# Substitutions in an antibody Fv modeled against an SCP2 domain protein

The starting design was an antibody Fv that sat across helices and strands of an SCP2 sterol-binding domain-containing protein from Bacillales. All structures and binding effects were computed, and none was tested experimentally.

Target sequence: MSVREEFQNLIEKVKANPEHIDGMECVYQFDVSGEDEGTYVIELSEGNITYNEGEVDNPSCTIQLSSKNLIKLMHGNLNATTAFMMGKLKVKGNLSLAMKLEATLKKYQ

Starting design: VH: EVQLVESGAEVKKPGSSVKVSCKASGDTSDVYIYSWVRQAPGQGLEWMGGILVFNDTTNYAQKFQGRVTITADESTSTAYMELSSLRSEDTAVYYCARLEFHDVEDFSHPNITEVWGQGTTVTVSS VL: QSALTQPASVSGSLGQSVTISCTGSSSNSIRGKVVSWYQQHPGKAPNLMIYDTNRSSGVSNRFSGSKSGNTASLTISGLQAEDEADYYCSSVRPALDYVFGGGTKLTVL

Here is the predicted structure of the unmutated complex.
């Protein structure tokens, strides 16, 4: 499944059950390398999720990882802290929000 | 700076359990890992297990699986390590360590700090 | 055997340089992994000196770390008496599982 398809599936899950993003006010930018290389943006605000492609000004955090590791993260199969320690996942900005993303994504499995 | 203070030395009989506490104070990060590392007299460092407090993820070295339990209480900023079924070869100094991850301005390097407790001597003798 | 191989001891004269090696095995490779270095004086807790190739806060620039393939190295230049200590390398294995080298006793002559 492509990175775009994975994001569309996530969007559908969140819209169907937004309770797991309650209180989240943040913008995640994903700089994805490898297959489906590109920049992907998710905004969480007021119980809503928005998706855009391309860079955004002042994201809450930017996460750099391979498409393979992004798919693992979205499926709850990547420990974000361990991946960060091993260099498989790089972060600029708010590290707590990057780690909270893992917990949130696991709830949509 | 974060400081870690461990509970006091313990003398235990074989077959019993020990629970060592590790209290953190000072400025703290939201993302951190506690590790427990022991060192028998004259020996090297041996990792026992750790806990990522953010999502309650624990892992234990295979050697200690089934005998060790690591927990954390965020309300008191205290981590615990309990080792059961003690034997004489469990005589060692037990250290807690806390690895903290801080926000970063660029991708070049993780911004981390690591602090260690003073160590807790556990003596197992009959 | 320790998961990572270090020499049991090294020595050097005041003002000189020494290098301590840390080599993974086939079952405990350090290729592509973060390796850290710790200094431990007698009766004291270990102290993180190097995380990957970066010095920890407050660590003298006389200490440097490097890695090539399955071998990491700690180099201490301008040896001083207080550098006499035990030195341990460590690496993080998948699933948040740390391993240590057997330790190297540094004697300053």
């Amino acid at each position: 499944m492509s990175v775009r398809e994975e994001f569309q599936n996530l969007i559908e899950k969140v819209k169907a059950n937004p309770e797991h993003i309650d209180g989240m006010e943040c913008v995640y930018q994903f700089d994805v390398s490898g297959e489906d290389e590109g920049t992907y943006v998710i905004e969480l605000s007021e119980g809503n999720i928005t998706y855009n492609e391309g860079e955004v000004d002042n994201p809450s955090c930017t996460i750099q990882l391979s498409s393979k590791n992004l798919i693992k993260l979205m499926h709850g199969n990547l420990n974000a802290t361990t991946a960060f320690m091993m260099g498989k996942l790089k972060v600029k900005g708010n590290l707590s929000l990057a780690m909270k993303l893992e917990a949130t994504l696991k709830k949509y499995q | 700076e974060v400081q870690l203070v461990e509970s006091g030395a313990e003398v235990k009989k074989p077959g019993s359990s020990v629970k060592v506490s590790c209290k953190a104070s000072g400025d703290t990060s939201d993302v951190y890992i506690y590790s427990w590392v022991r060192q028998a007299p004259g020996q090297g460092l041996e990792w026992m297990g750790g806990i990522l407090v953010f999502n309650d993820t624990t892992n234990y070295a295979q050697k200690f699986q089934g005998r060790v339990t690591i927990t954390a209480d965020e309300s008191t900023s205290t981590a615990y390590m309990e080792l059961s079924s003690l034997r004489s070869e469990d005589t060692a100094v037990y250290y807690c360590a806390r690895l903290e991850f801080h926000d970063v301005e660029d991708f070049s390097h993780p911004n981390i700090t690591e602090v260690w407790g003073q160590g807790t001597t556990v003596t197992v003798s009959s | 055997q320790s998961a990572l191989t270090q020499p049991a001891s090294v020595s050097g004269s005041l003002g000189q340089s020494v290098t301590i090696s840390c080599t993974g095995s086939s079952s405990n490779s350090i290729r592509g992994k973060v390796v850290s270095w710790y200094q431990q004086h007698p009766g004291k807790a270990p102290n993180l000196m190097i995380y990957d190739t970066n010095r920890s806060s407050g660590v003298s620039n006389r200490f440097s770390g490097s890695k090539s393939g399955n071998t990491a190295s700690l180099t201490i230049s301008g040896l001083q008496a207080e550098d006499e200590a035990d030195y341990y390398c460590s690496s993080v294995r998948p699933a948040l599982d740390y391993v240590f080298g057997g330790g190297t006793k540094l004697t300053v002559l």

Numbering is sequential along each chain. Binder residues are marked HC (heavy chain) or LC (light chain), and unmarked residues belong to the target.

CDR-H3 lay along the target strand containing Lys90 to Lys92, while CDR-H1 and CDR-H2 met the helix bearing Leu95, Ser96 and Met99. Both chains converged on a hydrophobic patch formed by Phe84, Met85 and Met86. Each round was compared with the parent sequence, the best design up to that point.

## 1. HC D103N + LC G32I

Predicted affinity after HC D103N + LC G32I stood level with that of the parent sequence, which was retained. Like the aspartate, HC Asn103 in CDR-H3 rested against Gly93 and Asn94 and hydrogen-bonded to the Leu95 backbone, suggesting that these contacts needed no negative charge. LC Ile32 in CDR-L1 only grazed Met86 and Lys88.

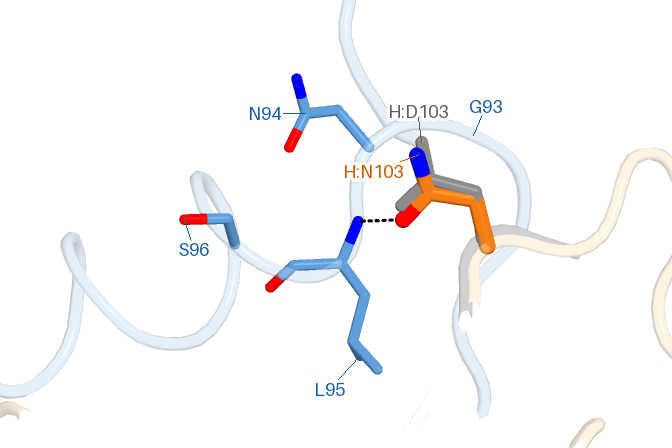
HC D103N beside Gly93, Asn94, Leu95 and Ser96, with the old side chain gray, the new one orange and target residues blue. In every panel, a dashed line is a polar contact in that particular model; some don't hold up in repeat predictions, and the text doesn't count them.

## 2. LC P94D

Placed in the parent sequence, LC P94D shifted predicted binding favorably and was carried forward. This CDR-L3 position traded a nonpolar contact with Met86 for a hydrogen bond to Thr82. Neighboring LC Ala95 now met Thr81 and bonded to Thr82 through its own backbone. A carboxylate is a good partner for a threonine hydroxyl, and this anchoring probably outweighed the losses elsewhere, including the bond from HC Asp30 to Ser96.

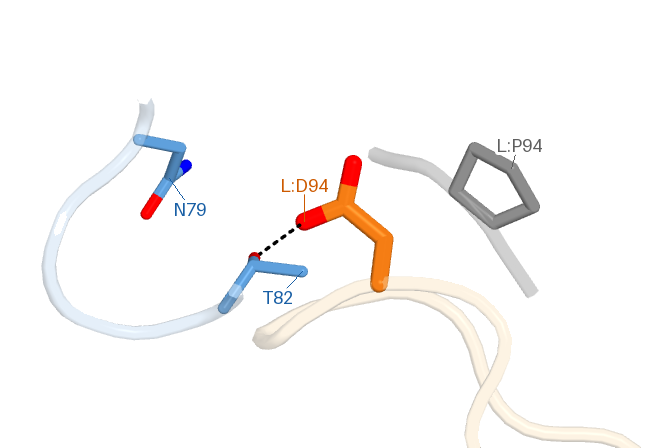
LC P94D near target Asn79 and Thr82, with the old binder superposed on the new pose.

## 3. LC Y98V

Between the parent sequence and the LC Y98V variant, neither was predicted to bind better, and the substitution was set aside. The CDR-L3 tyrosine had only brushed Met85, and the shorter valine made no lasting target contact. The ring apparently contributed little.

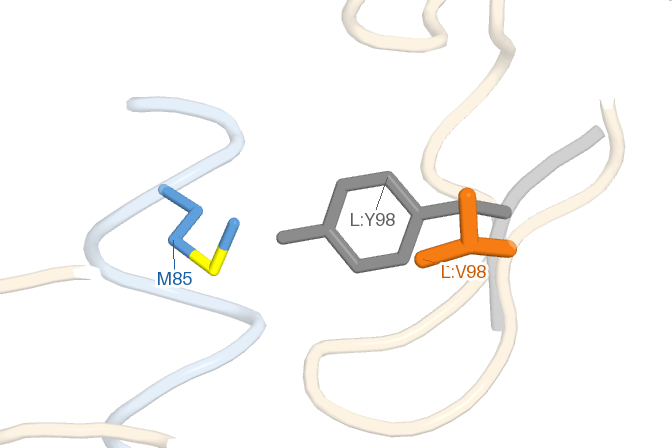
LC Y98V near target Met85.

## 4. HC I33L + LC A95V

Relative to the parent sequence, HC I33L + LC A95V weakened the modeled association and was dropped. In CDR-H1, HC Leu33 lost the isoleucine's glancing contacts with Thr81 and Met85. LC Val95 kept its backbone bond to Thr82 but leaned on Asn79 and Thr82 instead of Thr81. Either the altered branching in HC or the added bulk in LC could have been responsible.

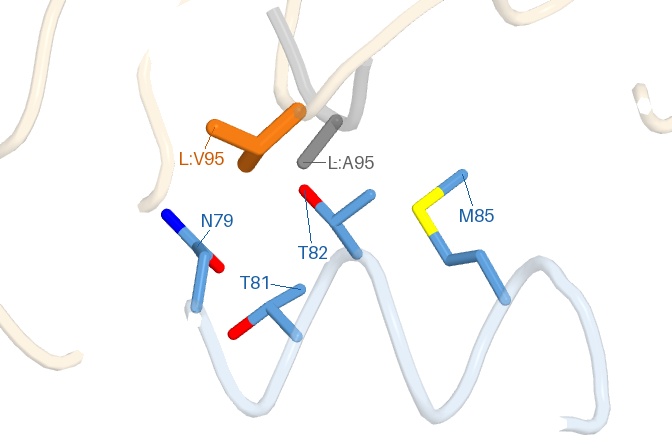
LC A95V with target Asn79, Thr81, Thr82 and Met85.

## 5. LC Y51M + LC A95Q

With LC Y51M + LC A95Q, the predicted hold on the target was looser, so the parent sequence stayed. In the framework, LC Met51 touched Met85 but, lacking a hydroxyl, lost the tyrosine's hydrogen bond to that residue's backbone. LC Gln95 had no stable target contact, and the bond from LC Asp94 to Thr82 also disappeared. Polar anchors were thus lost at both sites, and their costs could not be separated.

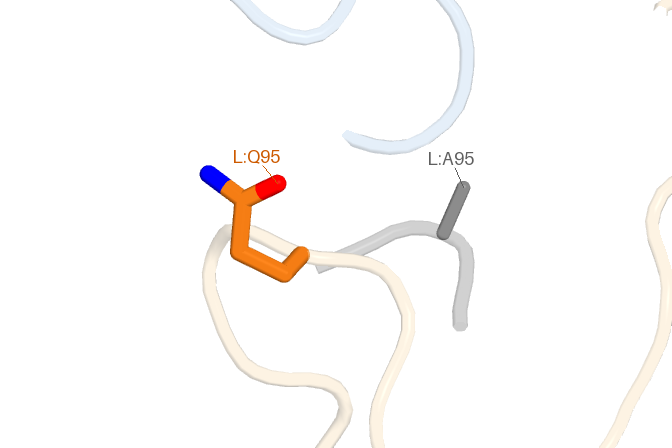
LC A95Q, with the old binder superposed on the new pose and no target residue near enough to draw.

## 6. HC F107T + LC A95H

Computed affinity after HC F107T + LC A95H fell below that of the parent sequence, and neither substitution was kept. HC Phe107 in CDR-H3 had spanned Thr62, Gln64 and Lys90 to Lys92. Threonine preserved most of this and hydrogen-bonded to Gln64, but no longer reached Thr62. LC His95 merely skimmed Thr82, and CDR-L3 lost its hydrogen bonds there. Disturbance of that loop may have mattered as much as removal of the ring.

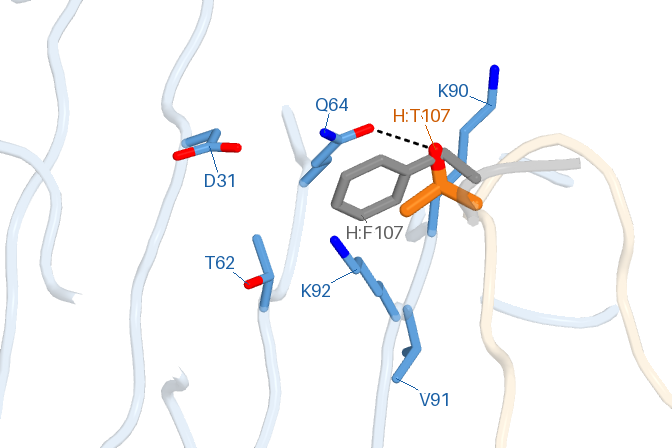
HC F107T with target Thr62, Gln64 and Lys90 to Lys92.

## 7. HC H102V + LC D94H

Introducing HC H102V + LC D94H into the parent sequence shifted predicted binding unfavorably, and the pair was discarded. HC residue 102 in CDR-H3 remained at the fringe of Leu95. LC His94 gave up the Thr82 hydrogen bond for a faint contact with Met86, while LC Ala95 left Thr81 and LC Tyr51 lost its bond to Met85. These losses pointed toward the LC substitution, although it was not tested alone.

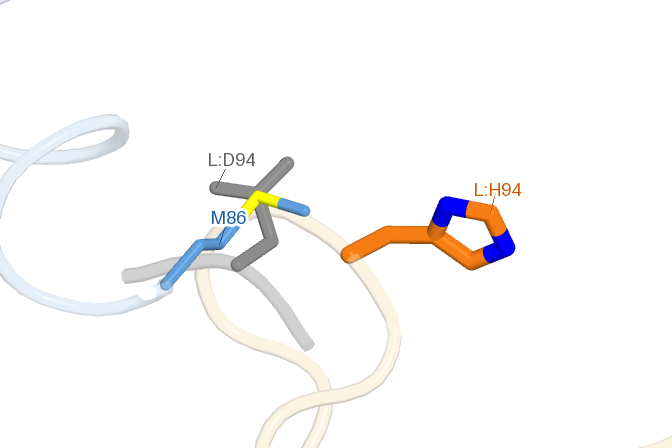
LC D94H near target Met86, with the old binder superposed on the new pose.

## 8. HC D103H

Neither the parent sequence nor the HC D103H variant emerged as the better predicted binder, so aspartate remained. Histidine hydrogen-bonded to the backbone of Gly93 instead of Leu95. HC Phe107 gained a backbone bond to Lys90 as HC Val104 lost its own to Gly93, an apparently even exchange.

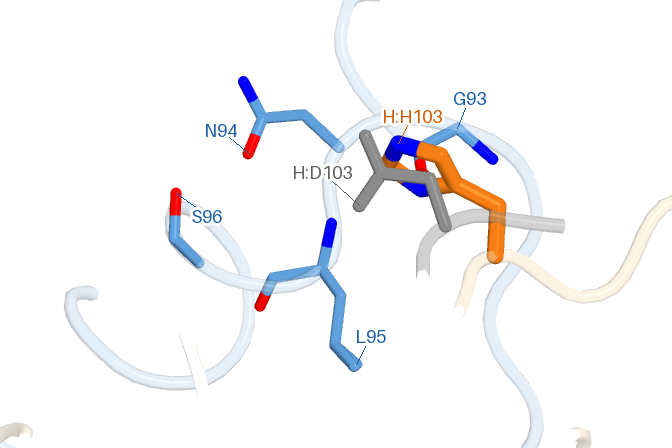
HC D103H beside target Gly93 to Ser96.

## 9. HC P110F

Relative to the parent sequence, HC P110F did not appreciably alter the modeled association and was not adopted. The CDR-H3 proline had rested on Phe84, whereas phenylalanine made only marginal contact. Placing another aromatic ring nearby did not ensure useful stacking.

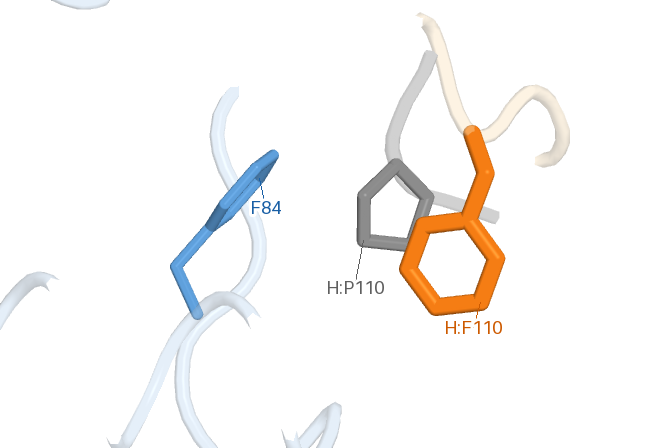
HC P110F near target Phe84.

## 10. HC D103S

HC D103S tightened the predicted hold on the target and entered the parent sequence. Serine left Asn94 and Leu95, settled against Val91 and hydrogen-bonded to the Gly93 backbone. HC Leu99 and HC Ile112 gained contact with Met85, and HC Pro110 with Gly87, although HC Phe101 left Leu95 and HC Val104 lost its Gly93 bond. Histidine had also bonded to Gly93, without benefit, so serine's small size probably helped by letting CDR-H3 reseat.

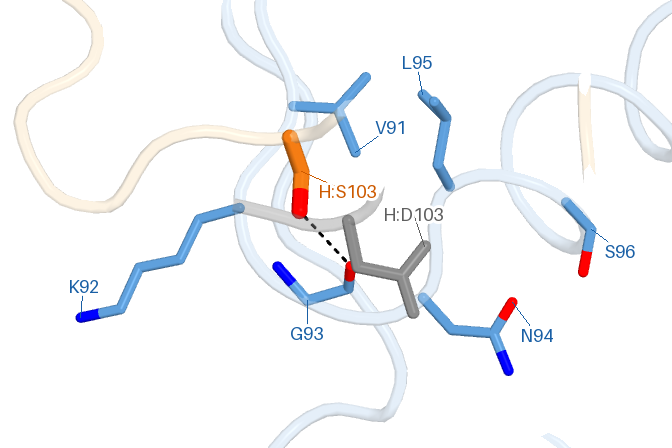
HC D103S alongside target Val91 to Ser96.

## 11. HC N111Q + LC G32N

Expected affinity after HC N111Q + LC G32N roughly matched that of the parent sequence, which went forward unchanged. In CDR-H3, HC Gln111 lost a slight contact with Phe84, while LC Asn32, like glycine, scarcely reached Met86. Both positions appeared peripheral.

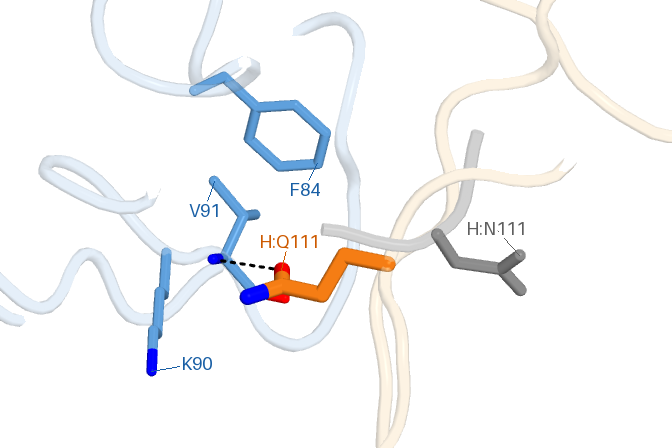
HC N111Q with target Phe84, Lys90 and Val91.

## 12. HC F101L + HC V104S

In the parent sequence, HC F101L + HC V104S moved predicted binding in a favorable direction, and both CDR-H3 substitutions were kept. HC Leu101 stayed on Phe84 and Met85 but gave up Thr81, so an aliphatic side chain seemed sufficient for this patch. HC Ser104 preserved the main-chain hydrogen bond that valine had by then formed with Val91. The contacts did not explain the gain, and neither substitution was isolated.

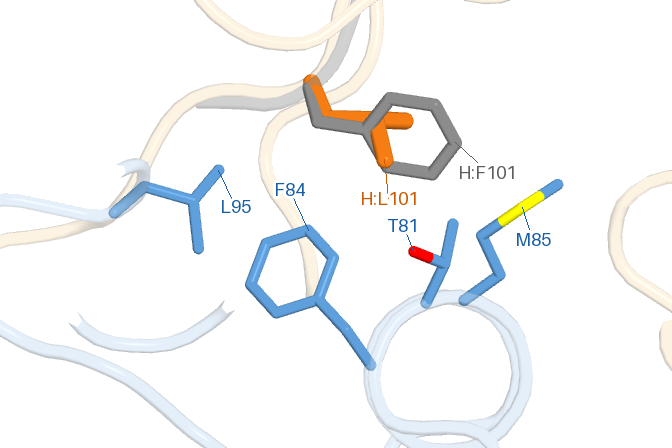
HC F101L with target Thr81, Phe84, Met85 and Leu95.

## 13. HC N55F + HC L99I

Of the parent sequence and the HC N55F + HC L99I variant, the better predicted binder was the variant, which became the new parent. HC Asn55 in CDR-H2 had made no persistent contact, whereas phenylalanine lay against Met99. HC Ile99 in CDR-H3 retained only a trace of the leucine's contact with Met85. Aromatic rings pair well with methionine, making the new contact a plausible source of the gain, although the substitutions were assessed only together.

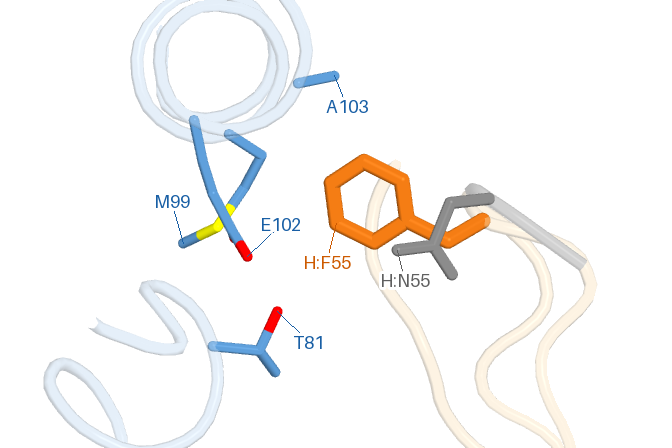
HC N55F with target Thr81, Met99, Glu102 and Ala103.

## 14. HC F54L + LC V92L

Compared with the parent sequence, HC F54L + LC V92L left the computed association essentially unchanged and was not kept. HC Leu54 in CDR-H2 maintained contact with Ser96 and Met99 and added Lys100. LC Leu92 in CDR-L3 sat more fully against Met85 and Met86. The contacts gave no clear reason why this extra packing brought no advantage.

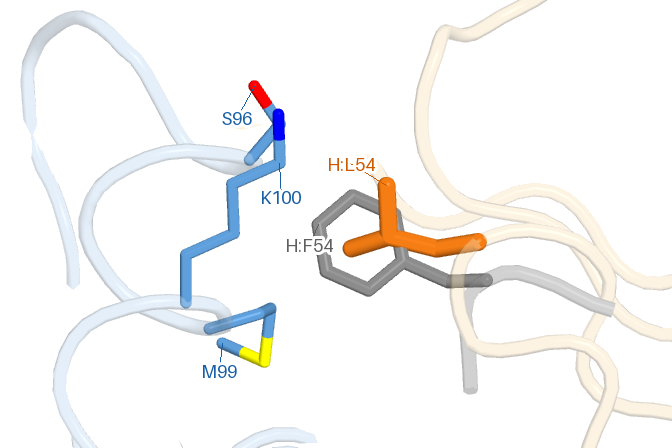
HC F54L with target Ser96, Met99 and Lys100.

## The final design and the target's preferences

The best design came from round 13 and was predicted to bind far better than the start. It carried HC N55F + L99I + F101L + D103S + V104S and LC P94D.

Final design: VH: EVQLVESGAEVKKPGSSVKVSCKASGDTSDVYIYSWVRQAPGQGLEWMGGILVFFDTTNYAQKFQGRVTITADESTSTAYMELSSLRSEDTAVYYCARIELHSSEDFSHPNITEVWGQGTTVTVSS VL: QSALTQPASVSGSLGQSVTISCTGSSSNSIRGKVVSWYQQHPGKAPNLMIYDTNRSSGVSNRFSGSKSGNTASLTISGLQAEDEADYYCSSVRDALDYVFGGGTKLTVL

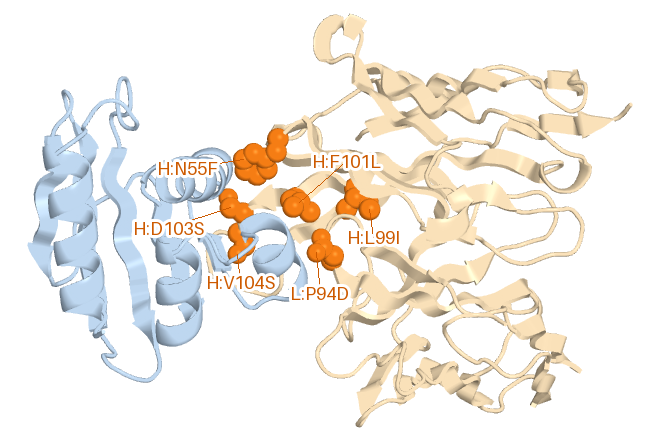
The final complex, with the target pale blue, the binder pale orange and side chains that differ from the start as orange spheres.

The predictions favored nonpolar cover for the target's methionine-bearing patches. HC Ile33, HC Leu101, HC Pro110, HC Ile112 and LC Val34 surrounded Phe84 to Met86, while HC Val31, HC Phe54 and HC Phe55 covered Met99. Along the strands, the preferred arrangement combined a small polar residue at HC 103, backbone pairing between HC 104 and Val91, and the broad ring of HC Phe107. The favored light chain supplied polar anchors, with LC Asp94 and the backbone of a small LC Ala95 bonding to Thr82, and LC Tyr51 to the Met85 backbone.

The models argued against disturbing those anchors. Every variant that enlarged LC Ala95 or replaced LC Asp94 or LC Tyr51 ranked lower, though each carried a second substitution. Variants with added bulk at LC 32, LC 92, HC 110 or HC 111 offered no predicted benefit.